Scientist: The target, a DUF86 domain-containing protein from Ferrimicrobium acidiphilum, has an aspartate on a helix right beside a stretch of hydrophobic side chains. The binder is a nanobody that sits over it.

The target sequence is MTQHSDLLYLTYIDEAAKGIEDTVIKQGRSSLNDALIRDATMYRLQTLAESSQRLSAAFREEHADIPWRQLAGFRNQLAHGYLDVDLDIVWSIIEHDLPVLVERVRTELTLQKEHTVTEGDGPTLKQ

The starting nanobody is QVQLQESGGGLVAAGGSLRLSCAASGNTSSIAIMGWYRQAPGKERELVASITLLGFTAYADSVKGRFTISRDNAKNTVYLAMASLKPEDTAVYYCAAVTAGSGGTLGSFLGSADYWGQGTQVTVSS

Predicted starting complex, target first:
């Protein structure tokens, strides 16, 4: 990890993912038919996608196996109006893409905690 | 329904390269994962490579660094670029797809994919 701000954006991704896991993944595809759940999920996906694009170039080079171009495309689709996004595509991403990304993010967050000496410091970073 | 059509197989000398293609047609908006399996004579079908909708990939250890999977969602097509081919890569290669919400995945035990292509033969001569 080469920049202090990467830890912040990795944390944002993790927090957004937990929100999606606690609602949509537990309740299944049909939960996206509820407007409140759908809107909250799309907001969390927007936060996650935007945060992924703010990770440093050095981080992205170190993790070149992550599909950064396709994540940027997804972020752009969300930014142009998520109500036009096909919910089956959204579900596919939640079901099959998100877990892979999240595992990588959580692994990196664990490594960063081990690197910074774990005494007294939690996963929370300075705002 | 989804139909998968492979192309690009053939005979190639060891050390050579091939590029397989698999075009999906039908209800393709439901496709979440695409990938390639292969089956050599007398052997079980094994996962070669898989790719998610956003482009996360997985590879069998025997092909890492030599094979590259890619996906063009606009064309509903998945590709397998095979380089540094070896005689042990000789097999029928099958395109496979998993639909969203089916509970399936590529790389799990037999029967995980929802759709299969007819297969394309790859033969690597020494």
């Amino acid at each position: 990890m080469t920049q202090h701000s990467d830890l912040l954006y990795l944390t944002y991704i993790d927090e957004a993912a937990k929100g999606i896991e606690d609602t949509v993944i537990k309740q299944g595809r049909s939960s996206l038919n509820d407007a409140l759940i759908r809107d909250a999920t799309m907001y969390r996906l927007q936060t996650l996608a935007e945060s992924s694009q703010r990770l440093s170039a050095a981080f992205r080079e170190e993790h070149a196996d992550i599909p950064w171009r396709q994540l940027a495309g997804f972020r752009n689709q969300l930014a142009h109006g998520y109500l036009d996004v096909d919910l089956d595509i959204v579900w596919s991403i939640i079901e099959h893409d998100l877990p892979v990304l999240v595992e990588r993010v959580r692994t990196e967050l664990t490594l960063q905690k081990e690197h910074t000496v774990t005494e007294g410091d939690g996963p929370t970073l300075k705002q | 329904q989804v139909q998968l059509q492979e192309s690009g197989g053939g005979l190639v000398a060891a050390g050579g390269s091939l590029r397989l293609s698999c075009a999906a047609s039908g209800n393709t908006s439901s496709i979440a994962i695409m990938g390639w399996y292969r089956q050599a004579p007398g052997k079980e079908r094994e996962l070669v490579a898989s790719i998610t909708l956003l482009g996360f990939t997985a590879y069998a250890d025997s092909v890492k660094g030599r094979f590259t999977i890619s996906r063009d969602n606009a064309k509903n097509t998945v590709y397998l670029a095979m380089a540094s081919l070896k005689p042990e890569d000789t097999a029928v290669y099958y395109c496979a797809a998993v639909t969203a919400g089916s509970g399936g995945t590529l790389g799990s035990f037999l029967g995980s994919a929802d759709y299969w292509g007819q297969g394309t033969q790859v033969t690597v001569s020494s």

Numbering runs sequentially along each chain, with no antibody scheme. How do the two meet?

Colleague: That aspartate is the target's Asp97. In the binder's CDR2 loop, Thr52 and the backbone of Leu54 hydrogen-bond to it, while Leu53, Leu54 and Phe56 lie against the hydrophobic surface nearby. CDR1 rests on the target's His96, and CDR3 reaches its Ser92 and Glu95. All structures and outcomes here are computed by a prediction model, not measured. Each variant is compared with the parent, the best design so far.

Scientist: What does I33A do? The binder's Ile33, in CDR1, leans on the target's His96.

Colleague: It ranks worse, so the parent stays. Ala33 makes no lasting contact with the target, probably because a lone methyl group cannot reach the histidine ring.

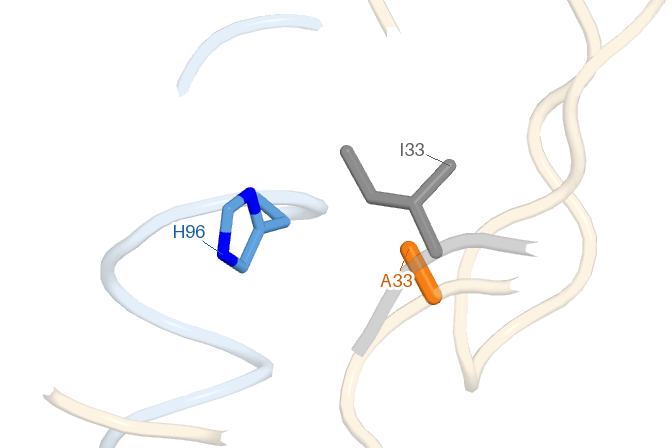
I33A beside the target's His96, with the old side chain in gray, the new one in orange and the target in blue. Here and below, any dashes link polar atoms that lie close in one sampled model; the text counts only contacts that most of the models share.

Scientist: How about L54E? The binder's Leu54 touches the target's Phe74, Ile93 and Asp97, besides making that backbone hydrogen bond.

Colleague: That change is predicted to destabilize the complex greatly. No reliable pose emerges, so there are no new contacts to read. Glutamate would bring a negative charge into greasy surroundings and close to Asp97, which is likely costly on both counts.

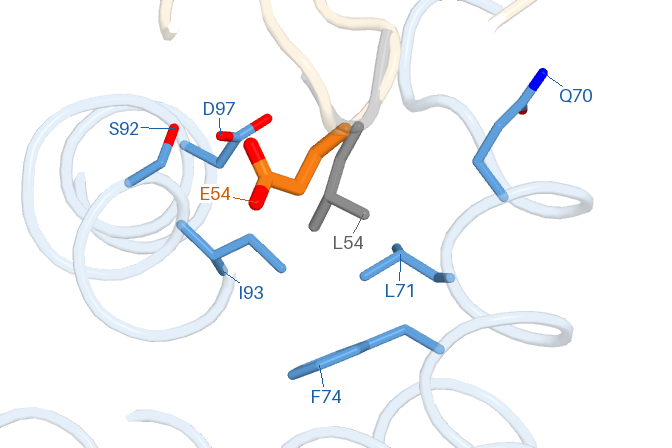
L54E laid onto the parent's pose, among the target's Phe74, Ile93 and Asp97.

Scientist: In CDR3, the binder's Ser112 has no regular contact with the target. What happens with S112D?

Colleague: The ranking hardly moves, and the change is not kept. Asp112 also stays clear of the target, so its charge presumably has nothing there to attract or repel.

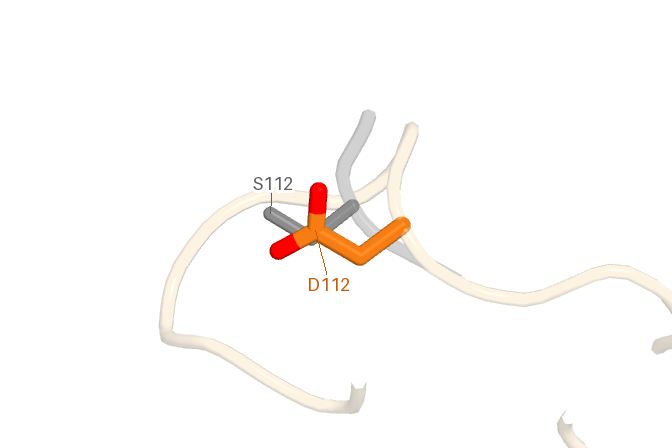
S112D, with no target residue near enough to be drawn.

Scientist: And I33S, again replacing the isoleucine that rests on the target's His96?

Colleague: It ranks about level with the parent, which keeps Ile33. Ser33 only grazes His96. Since serine is tolerated, lost bulk cannot be the whole reason alanine fares worse. A hydroxyl may suit the spot beside a polar ring, but the contacts don't settle it.

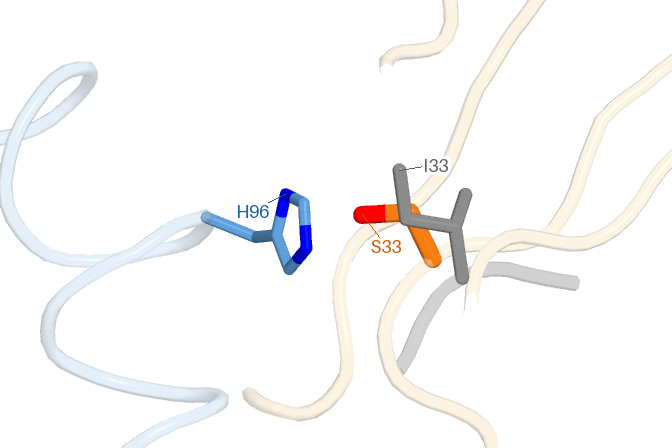
I33S next to the target's His96.

Scientist: The binder's Phe56, in CDR2, lies against the target's Ile66, Pro67, Asp97, Val100 and Leu101. What comes of F56K?

Colleague: A far worse ranking, and the binder cannot be placed with confidence. Lysine might seem a partner for Asp97, but the rest of this patch is nonpolar. A thin, flexible chain with a charged tip is probably a poor substitute for a broad ring.

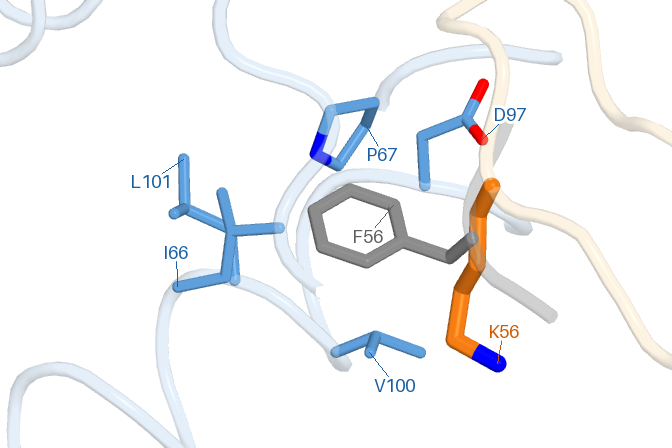
F56K with the target's Ile66, Pro67, Asp97, Val100 and Leu101.

Scientist: What about L54K, putting lysine where the leucine meets the target's Phe74, Ile93 and Asp97?

Colleague: It is predicted to destabilize the complex severely, again leaving no dependable pose. Both signs of charge fare badly here, so repulsion from Asp97 cannot be the only issue. The shared problem is likely the cost of stripping water from a charged group in a hydrophobic recess.

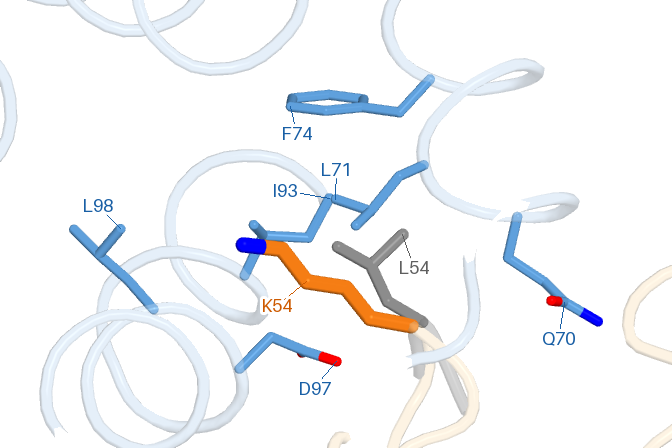
L54K superimposed on the parent's pose, near the target's Phe74, Ile93 and Asp97.

Scientist: L54F offers those same target residues an aromatic ring in place of leucine. How does it fare?

Colleague: Far worse than the parent. Phe54 keeps the leucine's partners and the backbone bond to Asp97, and it adds the target's Leu71, so the contacts alone don't explain the drop. The ring may be too large or rigid to settle comfortably. Touching more residues need not mean fitting better.

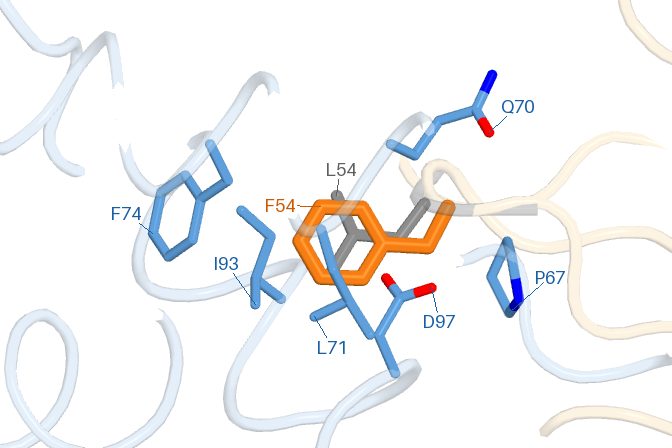
L54F among the target's Leu71, Phe74, Ile93 and Asp97.

Scientist: Take F56P, at the ring that spans the target's surface from Ile66 and Pro67 across to Val100 and Leu101.

Colleague: This variant ranks much worse, and its position on the target is uncertain. Proline is largely nonpolar, but it is too short to cover what phenylalanine does. It also restricts the backbone, which could distort CDR2.

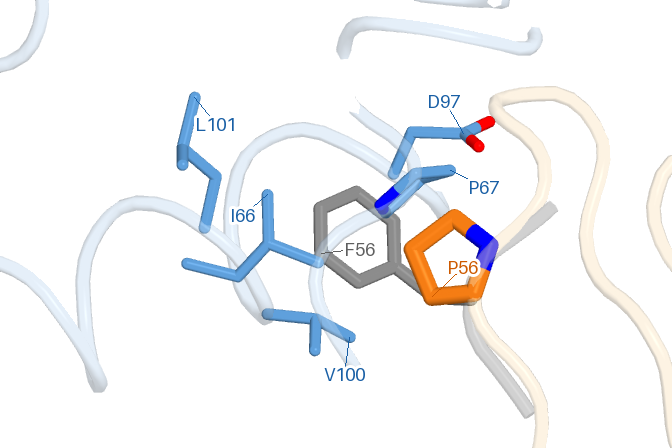
F56P laid onto the parent's pose, facing the target's Ile66, Pro67, Val100 and Leu101.

Scientist: What does L54V do to the leucine's hold on the target's Phe74, Ile93 and Asp97?

Colleague: It is predicted to destabilize the complex, though less than the other changes at this position. Val54 keeps Ile93, Asp97 and the backbone bond, and it meets the target's Gln70 and Leu71 while losing Phe74. Valine is shorter and branches closer to the backbone, so it probably fills the space less well. Leucine stays.

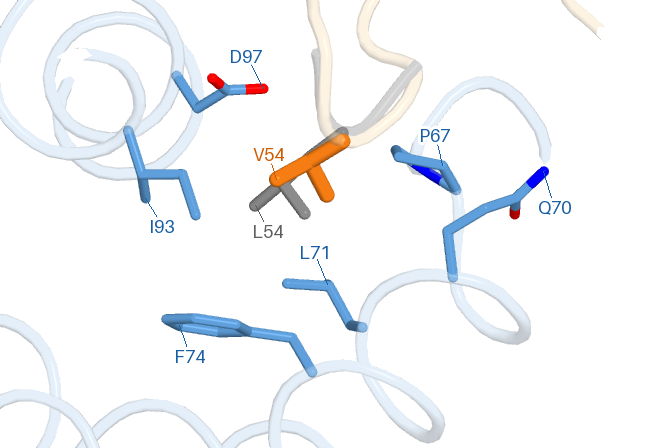
L54V with the target's Gln70, Leu71, Phe74, Ile93 and Asp97.

Scientist: The binder's Ala100, in CDR3, sits against the target's Ser92. What is the prediction for A100F?

Colleague: A steep fall in the ranking, with no trustworthy pose. Alanine already reaches the target helix, so a phenyl ring may have nowhere to go without pushing the loop away.

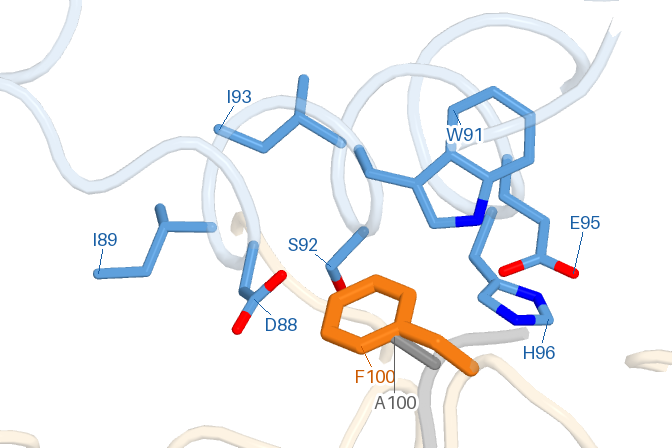
A100F overlaid on the parent's pose, by the target's Asp88, Trp91, Ser92 and Glu95.

Scientist: And A100L, at that same contact with the target's Ser92?

Colleague: It ranks worse, though less drastically, and is set aside too. Leu100 still touches Ser92 and extends to the target's Asp88. Both are polar, so a larger greasy side chain likely gains little from them while crowding the loop.

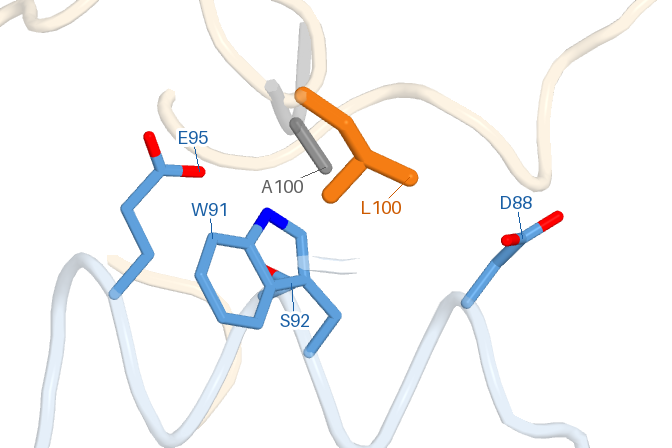
A100L near the target's Asp88 and Ser92.

Scientist: F56G removes the side chain that covers the target's Ile66, Pro67, Asp97, Val100 and Leu101. What follows?

Colleague: The predicted complex is strongly destabilized, and no convincing arrangement is found. Glycine would leave the patch bare and loosen the loop. Together with lysine and proline, it suggests that this position depends on a large hydrophobic surface.

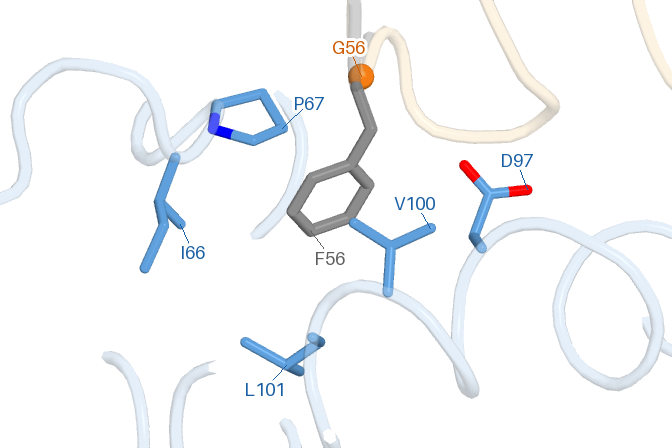
F56G placed on the parent's pose, opposite the target's Ile66, Pro67, Val100 and Leu101.

Scientist: In CDR1, the binder's Ala32 touches the target's His96. What about A32P?

Colleague: It is predicted to stabilize the complex, and this variant becomes the parent. Pro32 keeps His96 and adds the target's Ser92, while the binder's Ser30 comes to rest against the target's Asp88. A contact appearing elsewhere in the loop suggests that proline alters how CDR1 lies along the helix.

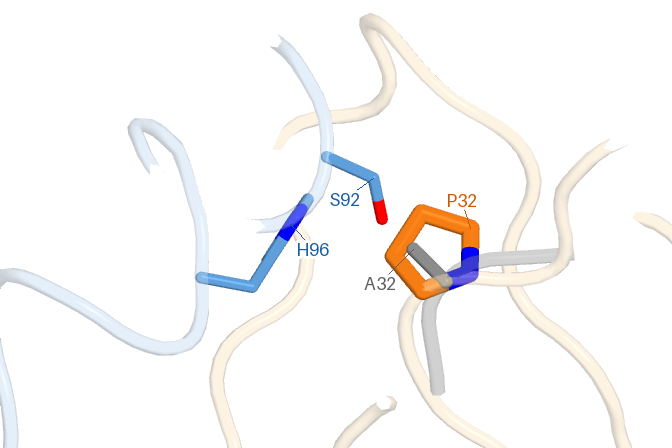
A32P beside the target's Ser92 and His96.

Scientist: With Pro32 in place, the binder's Ala100 only brushes the target's Trp91 and Glu95. How does A100V compare?

Colleague: There is no real difference in rank, so alanine stays. Val100 on the binder makes contact with the target's Asp88, without apparent benefit. A modest increase in size seems tolerable where leucine and phenylalanine are not, although those two are judged on a different parent.

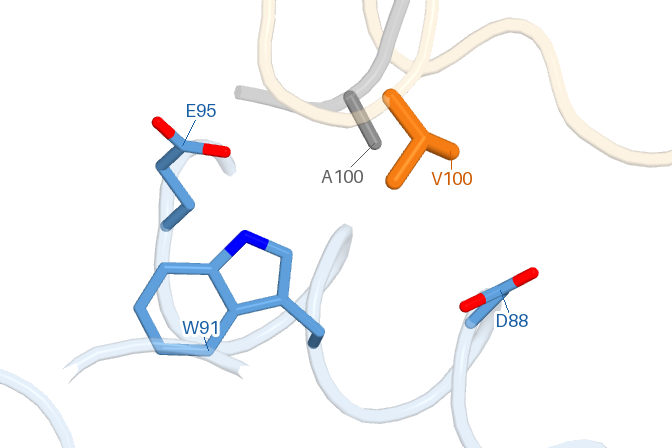
A100V with the target's Asp88, Trp91 and Glu95.

Scientist: In this parent, the binder's Leu53 in CDR2 rests on the target's Ile93. What does L53R give?

Colleague: It ranks far below the parent, and the pose is left unresolved. Arginine would put a long, charged side chain against a hydrophobic part of the helix, a likely mismatch even with Asp97 nearby. With just this substitution to go on, size and charge cannot be separated.

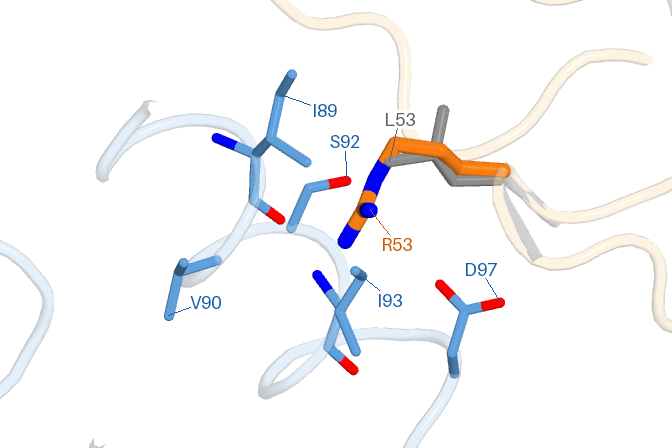
L53R laid onto the parent's pose, near the target's Ile89, Ile93 and Asp97.

Scientist: What about P32G, replacing the binder's proline that lies on the target's Ser92 and His96?

Colleague: It ranks better and takes over as the parent. Gly32 has only glancing contact with those two residues. The binder's Thr52 now touches His96, while its Gly104 loses a backbone hydrogen bond to that histidine, so the contacts give no clear explanation. Proline and glycine both have backbone preferences unlike alanine's, and loop shape may matter more here than side-chain packing.

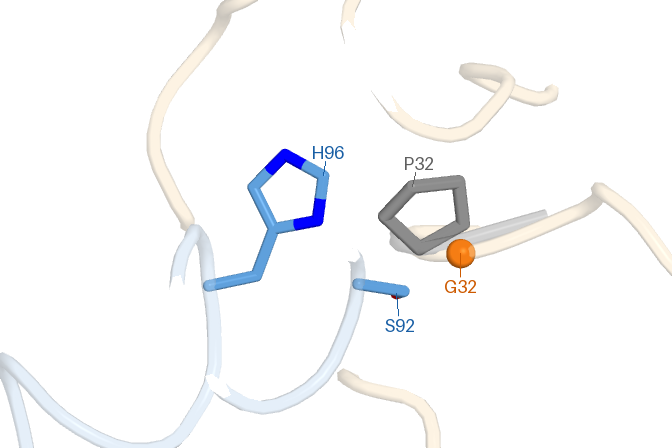
P32G next to the target's Ser92 and His96.

Scientist: Which design comes out best overall?

Colleague: The Gly32 variant. It differs from the start only by A32G, reached by way of proline, yet it ranks far better and its predicted interface is confident.

Its sequence is QVQLQESGGGLVAAGGSLRLSCAASGNTSSIGIMGWYRQAPGKERELVASITLLGFTAYADSVKGRFTISRDNAKNTVYLAMASLKPEDTAVYYCAAVTAGSGGTLGSFLGSADYWGQGTQVTVSS

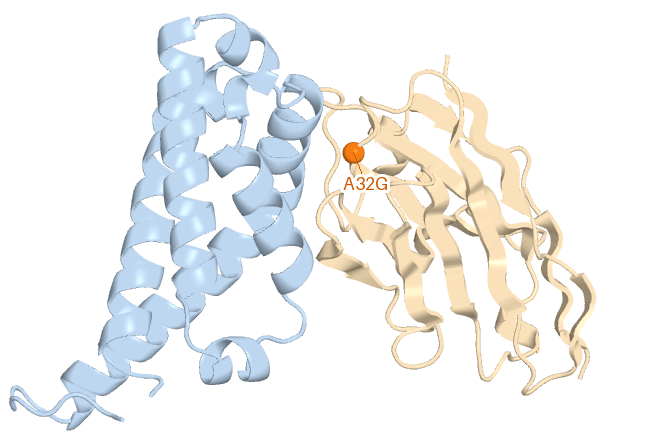
The whole final complex, with the target in pale blue, the binder in pale orange and the changed position, Gly32, marked by orange spheres.

Scientist: So what does this target want from a binder?

Colleague: The predictions favor a hydrophobic CDR2 fitted around the target's Asp97, which is hydrogen-bonded by Thr52 and the backbone of Leu54. At binder position 56 they favor a broad ring, phenylalanine, over the target's Ile66, Pro67, Val100 and Leu101. At 54 they favor leucine, which in the final design meets the target's Gln70 and Ile93, over both a smaller and a larger hydrophobic residue. Leucine is also preferred to arginine at 53, where it ends up against the target's Ile89.

Around that core, they favor glycine at binder position 32, with proline next, and isoleucine or serine at 33 by the target's His96. Position 100 does best small, as alanine or valine. In the final model, the binder's Ser30 and Ala100 touch the target's Asp88, and CDR3 holds on through its backbone, with Gly101 bonding to the target's Glu95 and Gly103 to Glu95 and His96.

They argue against alanine at 33, bulk at 100, any of the tested replacements for the ring at 56, and charged side chains at 53, 54 or 56, however inviting the nearby aspartate looks.